Interviewer: The target is nicotinamide mononucleotide adenylyltransferase from Mytilus galloprovincialis: MASPRRVVLIACGSYNPVTNMHLRMFELARDSMNRTGRFKVIGGVISPVGDQYEKKDLQPAKHRCNMLREALTSSDWIRMDTWECEQPSWSRTALVLRHHQAILDGAATNNTNNPAPSKRRRREVNRDYINQDDDNANHNLRNKSNSVILFKFVLLL

The starting minibinder is: MTVRELAEEVIKFRERKGKSASAFYRALAANDIGLIIELILDSIEAMTEDEFNEFWDIINEIAKEKGYDDF

A model of the two together, with the target as the first chain:
């Protein structure tokens, strides 16, 4: 009856290097979420850590990203995002998640009926801040139903 | 970390902050994975910025202890 919540899956990690298991975990997570009937997974994001992350034998992000790019040529729904590894210092997980959620919220708020382009201001004023394409109330349930929710999975199984 | 394990961490975090977790306990008892995930998402969305930062630091420390930080 009710439309499922739309979700983008994200997984931060070293990807040192990316493996088929990393990609399979995205497929398993999507199937698991979709099977509940409450969610529709509409995309996946691989977010490799930057070179400042303190881990033994971490290869340069440039190489890890090149290998990710090649591995993902066969995927129609998982993409790599380099924002995290382009930062001048290591980014806390919370910062990375807020960054991606803000982008997702901004894409929804850029509909033609959105009078305020700043996601940050809308967020601070109203948690239901994604407007519909129609006439709408600023903080109604319609905003929530159109939201794309970021879900970080840390491990499956 | 499984969905159930993540829910348990959200429960701990909520109870440490003096918030109810009764809905989580009911969803866990019913083994309703979809509802558990929905409760996790709602709880995280309701966090203040400081709570959000603290929560994900906790989750990352647990992942390190269990060897999962090399995803």
């Amino acid at each position: 009856m009710a439309s499922p919540r739309r979700v983008v899956l994200i997984a931060c990690g070293s990807y040192n290097p990316v493996t088929n298991m990393h990609l399979r975990m995205f497929e398993l997570a999507r199937d698991s979420m979709n099977r509940t009937g409450r969610f529709k997974v509409i995309g996946g994001v691989i977010s490799p850590v930057g070179d400042q992350y303190e881990k033994k034998d971490l290869q340069p992000a440039k190489h890890r990203c090149n290998m990710l790019r090649e591995a993902l040529t066969s995927s129609d729904w998982i993409r790599m995002d380099t924002w995290e590894c382009e930062q001048p210092s290591w980014s806390r997980t919370a910062l990375v998640l807020r960054h991606h959620q803000a982008i997702l919220d901004g894409a929804a708020t850029n509909n033609t009926n959105n009078p305020a382009p700043s996601k940050r201001r809308r967020r601070e004023v109203n948690r239901d801040y994604i407007n519909q394409d129609d006439d709408n109330a600023n903080h109604n349930l319609r905003n929530k139903s159109n939201s794309v929710i970021l879900f970080k999975f840390v491990l499956l199984l | 970390m499984t969905v159930r394990e993540l829910a348990e961490e959200v429960i701990k975090f909520r109870e440490r902050k003096g918030k109810s977790a009764s809905a989580f306990y009911r969803a866990l008892a019913a083994n309703d994975i979809g509802l558990i995930i929905e409760l996790i998402l709602d709880s995280i969305e309701a966090m203040t910025e400081d709570e959000f930062n603290e929560f994900w630091d906790i989750i990352n420390e647990i992942a390190k202890e269990k060897g999962y930080d090399d995803f």

Designer: All structures, and all verdicts on whether binding rises, falls or holds, are computed rather than measured.

Interviewer: How does Leu6→Lys in the binder affect affinity?

Designer: Predicted affinity decreases sharply. Leu6, in helix 1, only grazes target Phe151, yet with lysine no reliable bound arrangement emerges. Perhaps the leucine supports the binder's own hydrophobic packing, which a charge would disturb.

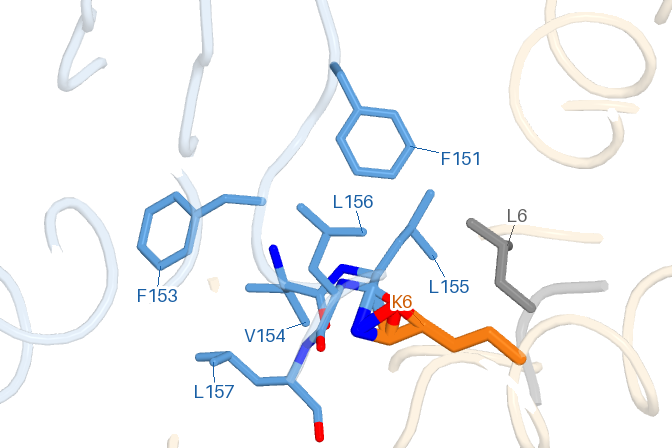
Leu6→Lys, with the old side chain gray, the new one orange and target residues, including Phe151 and Phe153, blue. The close-ups each come from a single predicted structure, whose polar contacts are dashed; some don't hold up in repeat predictions, and the text doesn't count them.

Interviewer: Which way does Glu49→Arg/Tyr68→Pro shift affinity?

Designer: Far downward, in the prediction. Position 49, in helix 4, still lies against target Arg98 but loses their salt bridge. Loop residue 68 leaves target Leu155 for Cys12, Gly13 and Tyr53, and the binder shifts. Proline may redirect the loop, though neither edit is isolated.

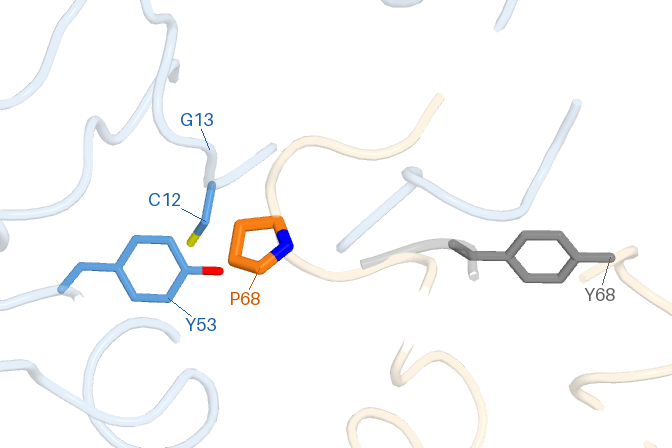
Tyr68→Pro near target Cys12, Gly13 and Tyr53, with the old binder overlaid on the new pose.

Interviewer: Any binding benefit from Glu45→Asn/Phe52→Tyr?

Designer: No predicted benefit, no harm. Tyr52 keeps phenylalanine's contacts with target Ala94, Leu97 and Arg98. Salt bridges from binder positions 45 and 49 to target Arg5 and Arg98 disappear, so they seem dispensable here. The start remains the incumbent.

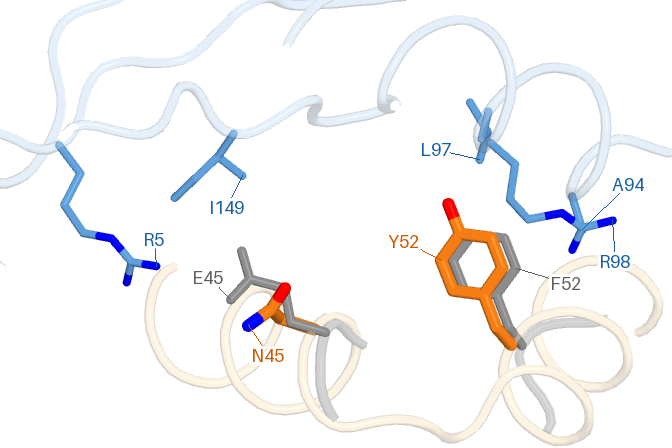
Glu45→Asn/Phe52→Tyr with target Arg5, Ala94, Leu97 and Arg98.

Interviewer: Does binding get worse or better with Met1→Gln?

Designer: Much worse, most likely. The binder's first residue rests on target Val154, whereas glutamine finds no lasting partner and the binder moves. That suggests a hydrophobic anchor at the chain's tip.

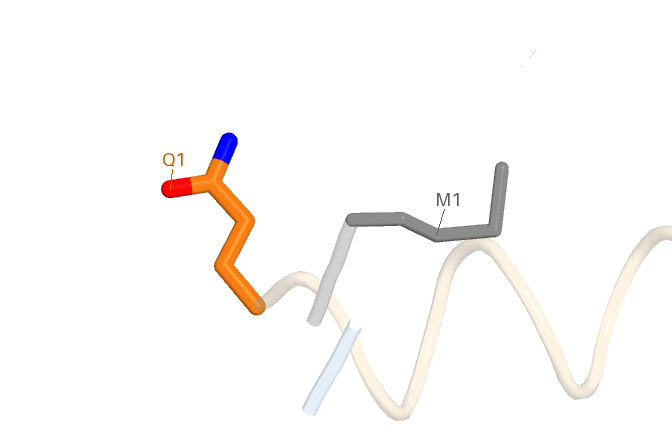
Met1→Gln, with the old binder overlaid on the new pose.

Interviewer: Should Asn60→Asp be avoided?

Designer: No, it greatly boosts predicted binding, and this candidate becomes the incumbent. Asparagine in helix 4 already hydrogen-bonds to target Thr93. Aspartate keeps that bond and adds one to Thr93's backbone, plausibly because a carboxylate offers two strong acceptors.

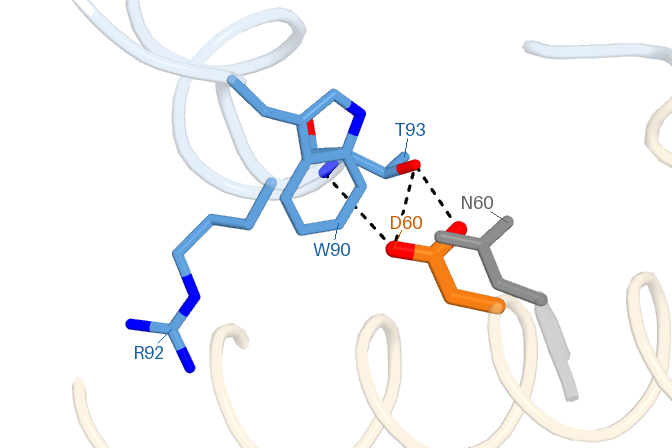
Asn60→Asp with target Trp90, Arg92 and Thr93.

Interviewer: What does Glu49→Arg/Tyr68→Leu do to affinity?

Designer: Nothing discernible in the prediction, so the incumbent stays. Binder Glu49 and Tyr68 now only brush target Arg98 and Val154, respectively. Arg49 puts a like charge near Arg98 and Leu68 makes no stable contact, but apparently there is little to lose.

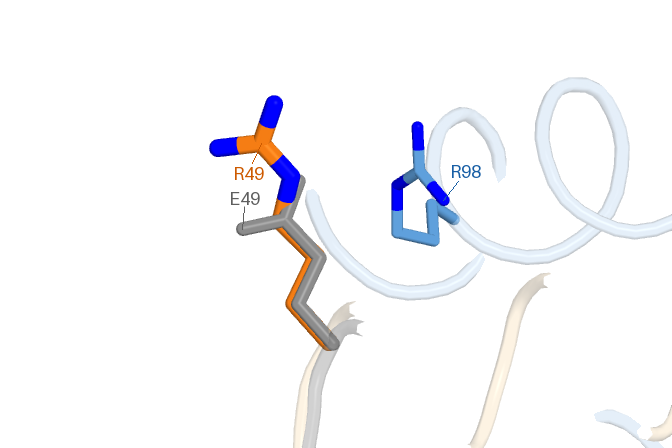
Glu49→Arg beside target Arg98.

Interviewer: In which direction does Phe71→Trp move affinity?

Designer: Neither; modelled affinity holds, and the edit is set aside. Both rings, at the binder's tail, nestle against target Ala11, Tyr15, His22 and Met25. Tryptophan adds target Phe26 and backbone hydrogen bonds with Ser14 and Tyr15, so extra contacts need not bring a gain.

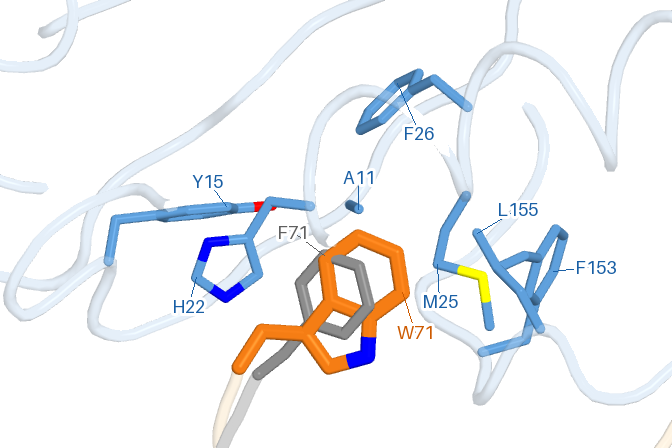
Phe71→Trp among target Ala11, Tyr15, His22, Met25 and Phe26.

Interviewer: Is there any benefit from Gly34→Gln/Glu38→Gln?

Designer: None. It's a large predicted liability. In helix 3, Gln34 leans on target Thr36, which glycine only skims. Gln38 meets target Phe39 but forfeits salt bridges to target Arg5 and Arg38. Lost charge and added bulk could both matter.

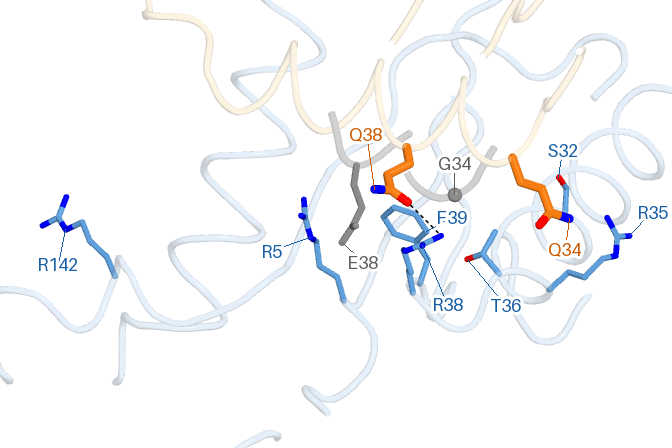
Gly34→Gln/Glu38→Gln with target Arg5, Thr36, Arg38 and Phe39.

Interviewer: Is binding better or worse with Asp57→Ser/Tyr68→His?

Designer: Neither, by prediction, and neither edit is kept. Ser57 gives up helix 4's salt bridge to target Arg92, and His68 loses a faint touch on target Val154. Both contacts appear expendable in this candidate.

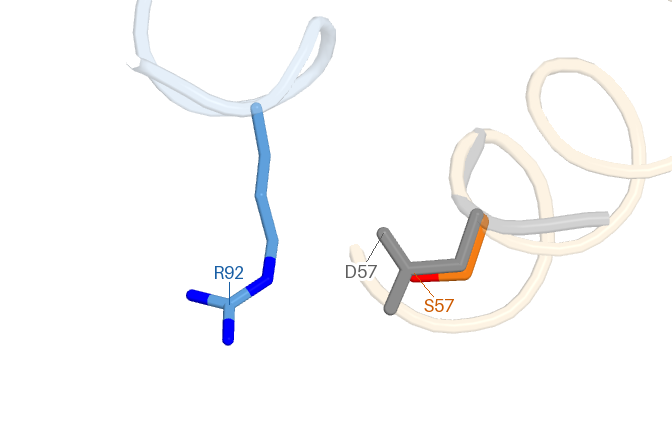
Asp57→Ser beside target Arg92.

Interviewer: Should Gly34→Val/Glu45→Asn be avoided?

Designer: Yes, computed binding drops steeply. Valine presses on target Thr36, Arg38 and Phe39, while Asn45 loses the bridge to target Arg5. The binder shifts, parting its Ile37 from target Met33 and breaking its Glu38's bridge to Arg5. Since an earlier candidate tolerates Asn45, I suspect crowding at 34.

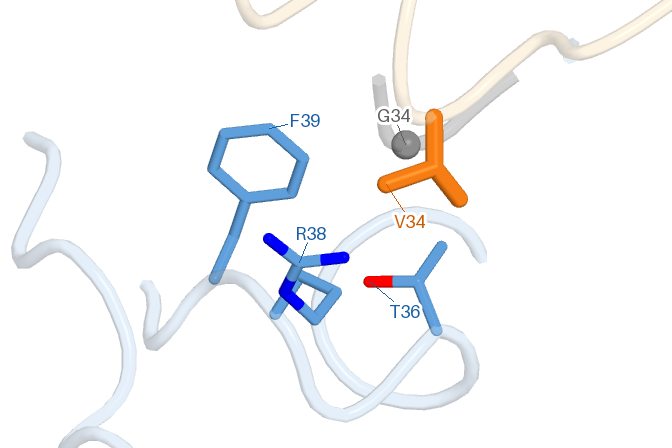
Gly34→Val with target Thr36, Arg38 and Phe39.

Interviewer: What is the effect of Gly34→Phe/Glu45→Thr?

Designer: Predicted affinity decreases. Phe34 reaches target Ser32, Met33, Thr36 and Phe39, and Thr45 trades target Arg5 for Ile149. Binder Leu35, Ile37 and Glu38 all lose interactions, so the new packing may come at the neighbours' expense.

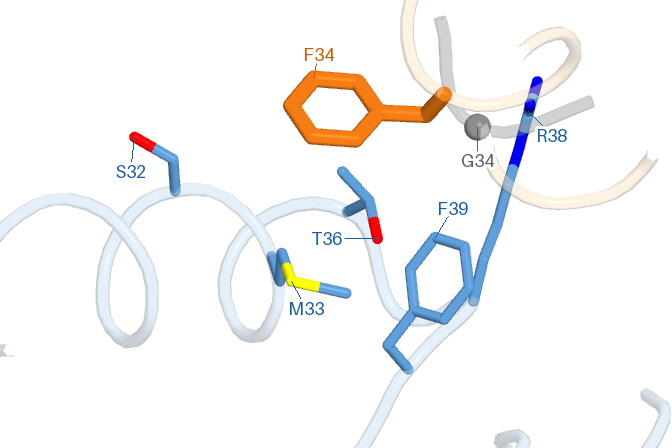
Gly34→Phe with target Ser32, Met33, Thr36 and Phe39.

Interviewer: Which way does Glu38→Arg send affinity?

Designer: Downward, as modelled. The binder's glutamate bridges target Arg5 and Arg38; arginine loses both bridges and sets a positive charge near Arg5. This lone edit suggests that the patch prefers an acid.

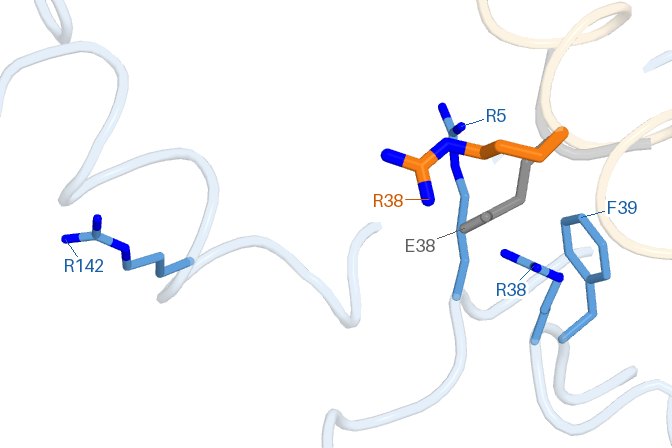
Binder Glu38→Arg with target Arg5, Arg38 and Phe39.

Interviewer: Does Asn53→Leu bring any benefit?

Designer: No gain or harm is predicted, so asparagine stays. It lies against target Arg92 and hydrogen-bonds to Arg98, while leucine merely grazes target Arg92, Ala94 and Leu95. That hydrogen bond seems to contribute little.

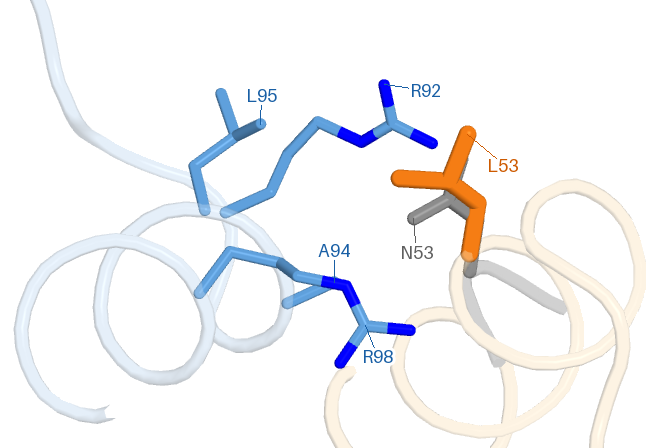
Asn53→Leu with target Arg92, Ala94, Leu95 and Arg98.

Interviewer: Does binding get worse or better with Leu35→Trp/Phe52→Glu?

Designer: Better, the prediction says, and both edits join Asp60 in the incumbent. Glu52 gives up phenylalanine's contacts with target Ala94 and Leu97 but stays against Arg98 and forms a salt bridge with it. Trp35 touches target Arg38 less than leucine does. The charge pair is a plausible cause, but neither edit is tested alone.

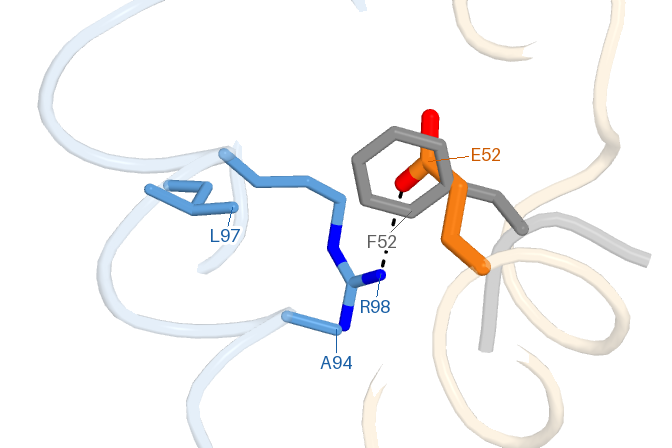
Phe52→Glu with target Ala94, Leu97 and Arg98.

Interviewer: Should Asn53→Asp be avoided?

Designer: Not necessarily; it's predicted to be neutral, and isn't carried forward. Aspartate replaces a hydrogen bond to target Arg98 with salt bridges to both Arg92 and Arg98, and binder Asp60 gains one to target Lys152. The contacts don't explain why nothing improves.

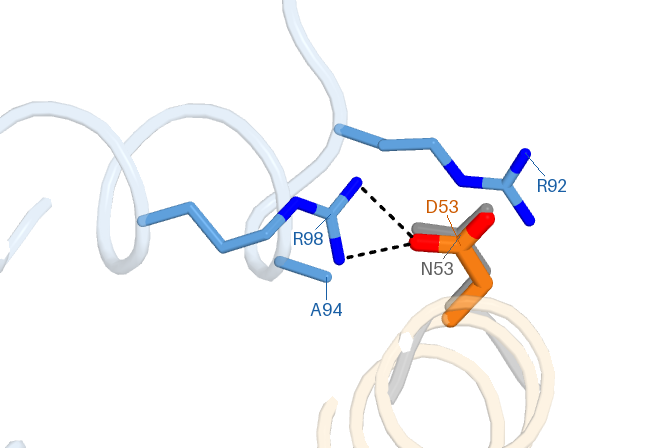
Asn53→Asp with target Arg92, Ala94 and Arg98.

Interviewer: How does Asp32→Glu affect affinity?

Designer: There's no discernible computed effect, so the incumbent stands. The longer acid loses this binder loop's salt bridge to target Arg38. Such bridges compete with water, which may make this one cheap to lose.

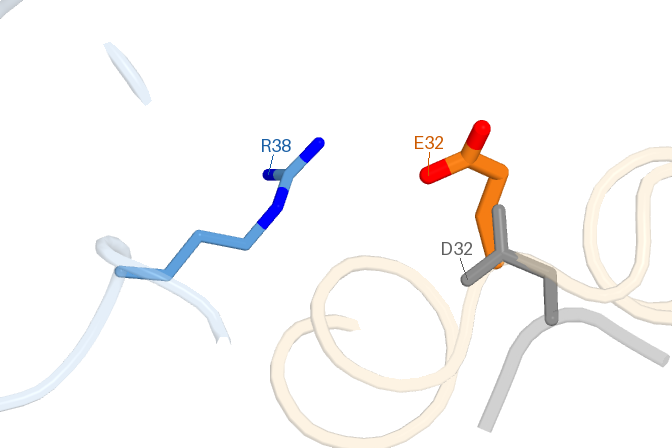
Asp32→Glu beside target Arg38.

Interviewer: In which direction does Ile40→Glu/Phe71→Tyr shift affinity?

Designer: Steeply downward, by prediction. Position 40 only skims target Phe151 either way, though a charge could unsettle helix 3's packing. The binder moves, and Tyr71 loses phenylalanine's hold on target Ala11, Tyr15, His22 and Phe153. Its hydroxyl may suit that pocket poorly, but either edit could be responsible.

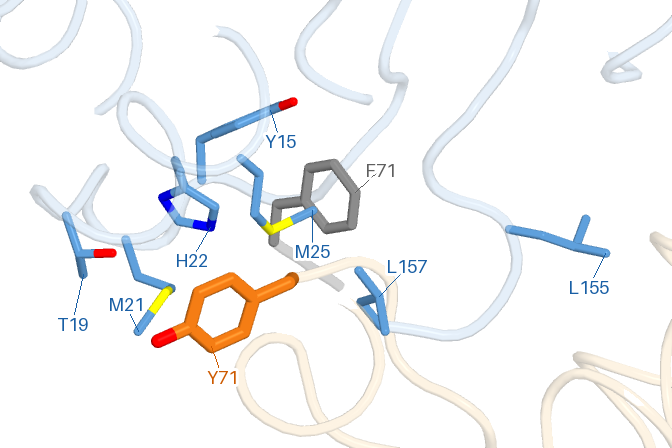
Phe71→Tyr with target Tyr15, His22, Met25 and Leu157.

Interviewer: Any binding benefit from Asp32→Pro/Asp60→Asn?

Designer: None; a large loss is predicted. Pro32 swaps the bridge to target Arg38 for contact with Thr36, and the binder shifts. Asn60 still hydrogen-bonds to target Thr93, but it undoes an earlier large gain. That reversal probably matters, though proline's rigidity may contribute.

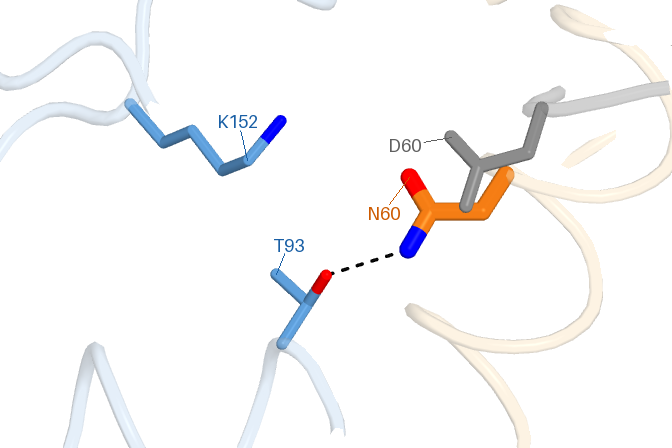
Asp60→Asn with target Thr93 and Lys152.

Interviewer: Which design comes out best overall?

Designer: The one carrying Leu35→Trp/Phe52→Glu/Asn60→Asp, predicted to bind far better than the start, with a confidently modelled interface: MTVRELAEEVIKFRERKGKSASAFYRALAANDIGWIIELILDSIEAMTEDEENEFWDIIDEIAKEKGYDDF

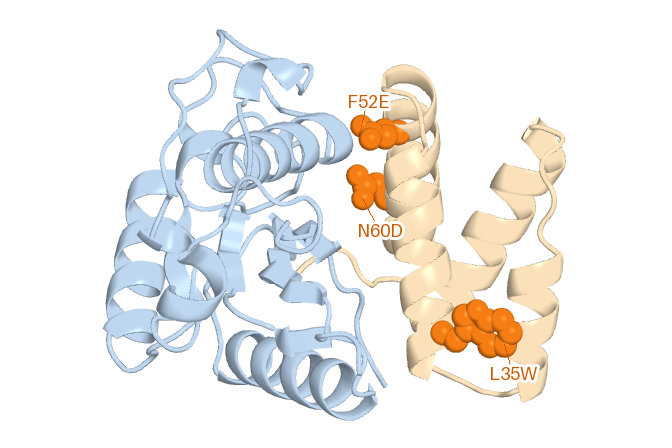
The final complex, with the target pale blue, the binder pale orange and side chains that differ from the start as orange spheres.

Interviewer: So what does this target want from a binder?

Designer: The predictions favor well-placed acids around hydrophobic contacts. The clearest cases are aspartate at binder position 60, bonding to target Thr93, and glutamate at 38, between target Arg5 and Arg38. Glutamate at 52, facing target Arg98, is favored together with tryptophan at 35. Salt bridges from binder positions 32, 53 and 57 seem optional.

For packing, they favor methionine at 1 against target Val154, and phenylalanine or tryptophan at 71 beside target Tyr15 and His22. Binder Ile37 and Leu41 cover target Phe39 and Phe151, and binder Trp56 covers target Ala94 and Leu97, though no candidate varies those three.

They disfavor lysine at binder position 6, glutamine at 1 and arginine at 38. On the weaker evidence of paired edits, they also favor keeping Gly34 and Ile40, and avoiding tyrosine at 71 and proline at 32 or 68.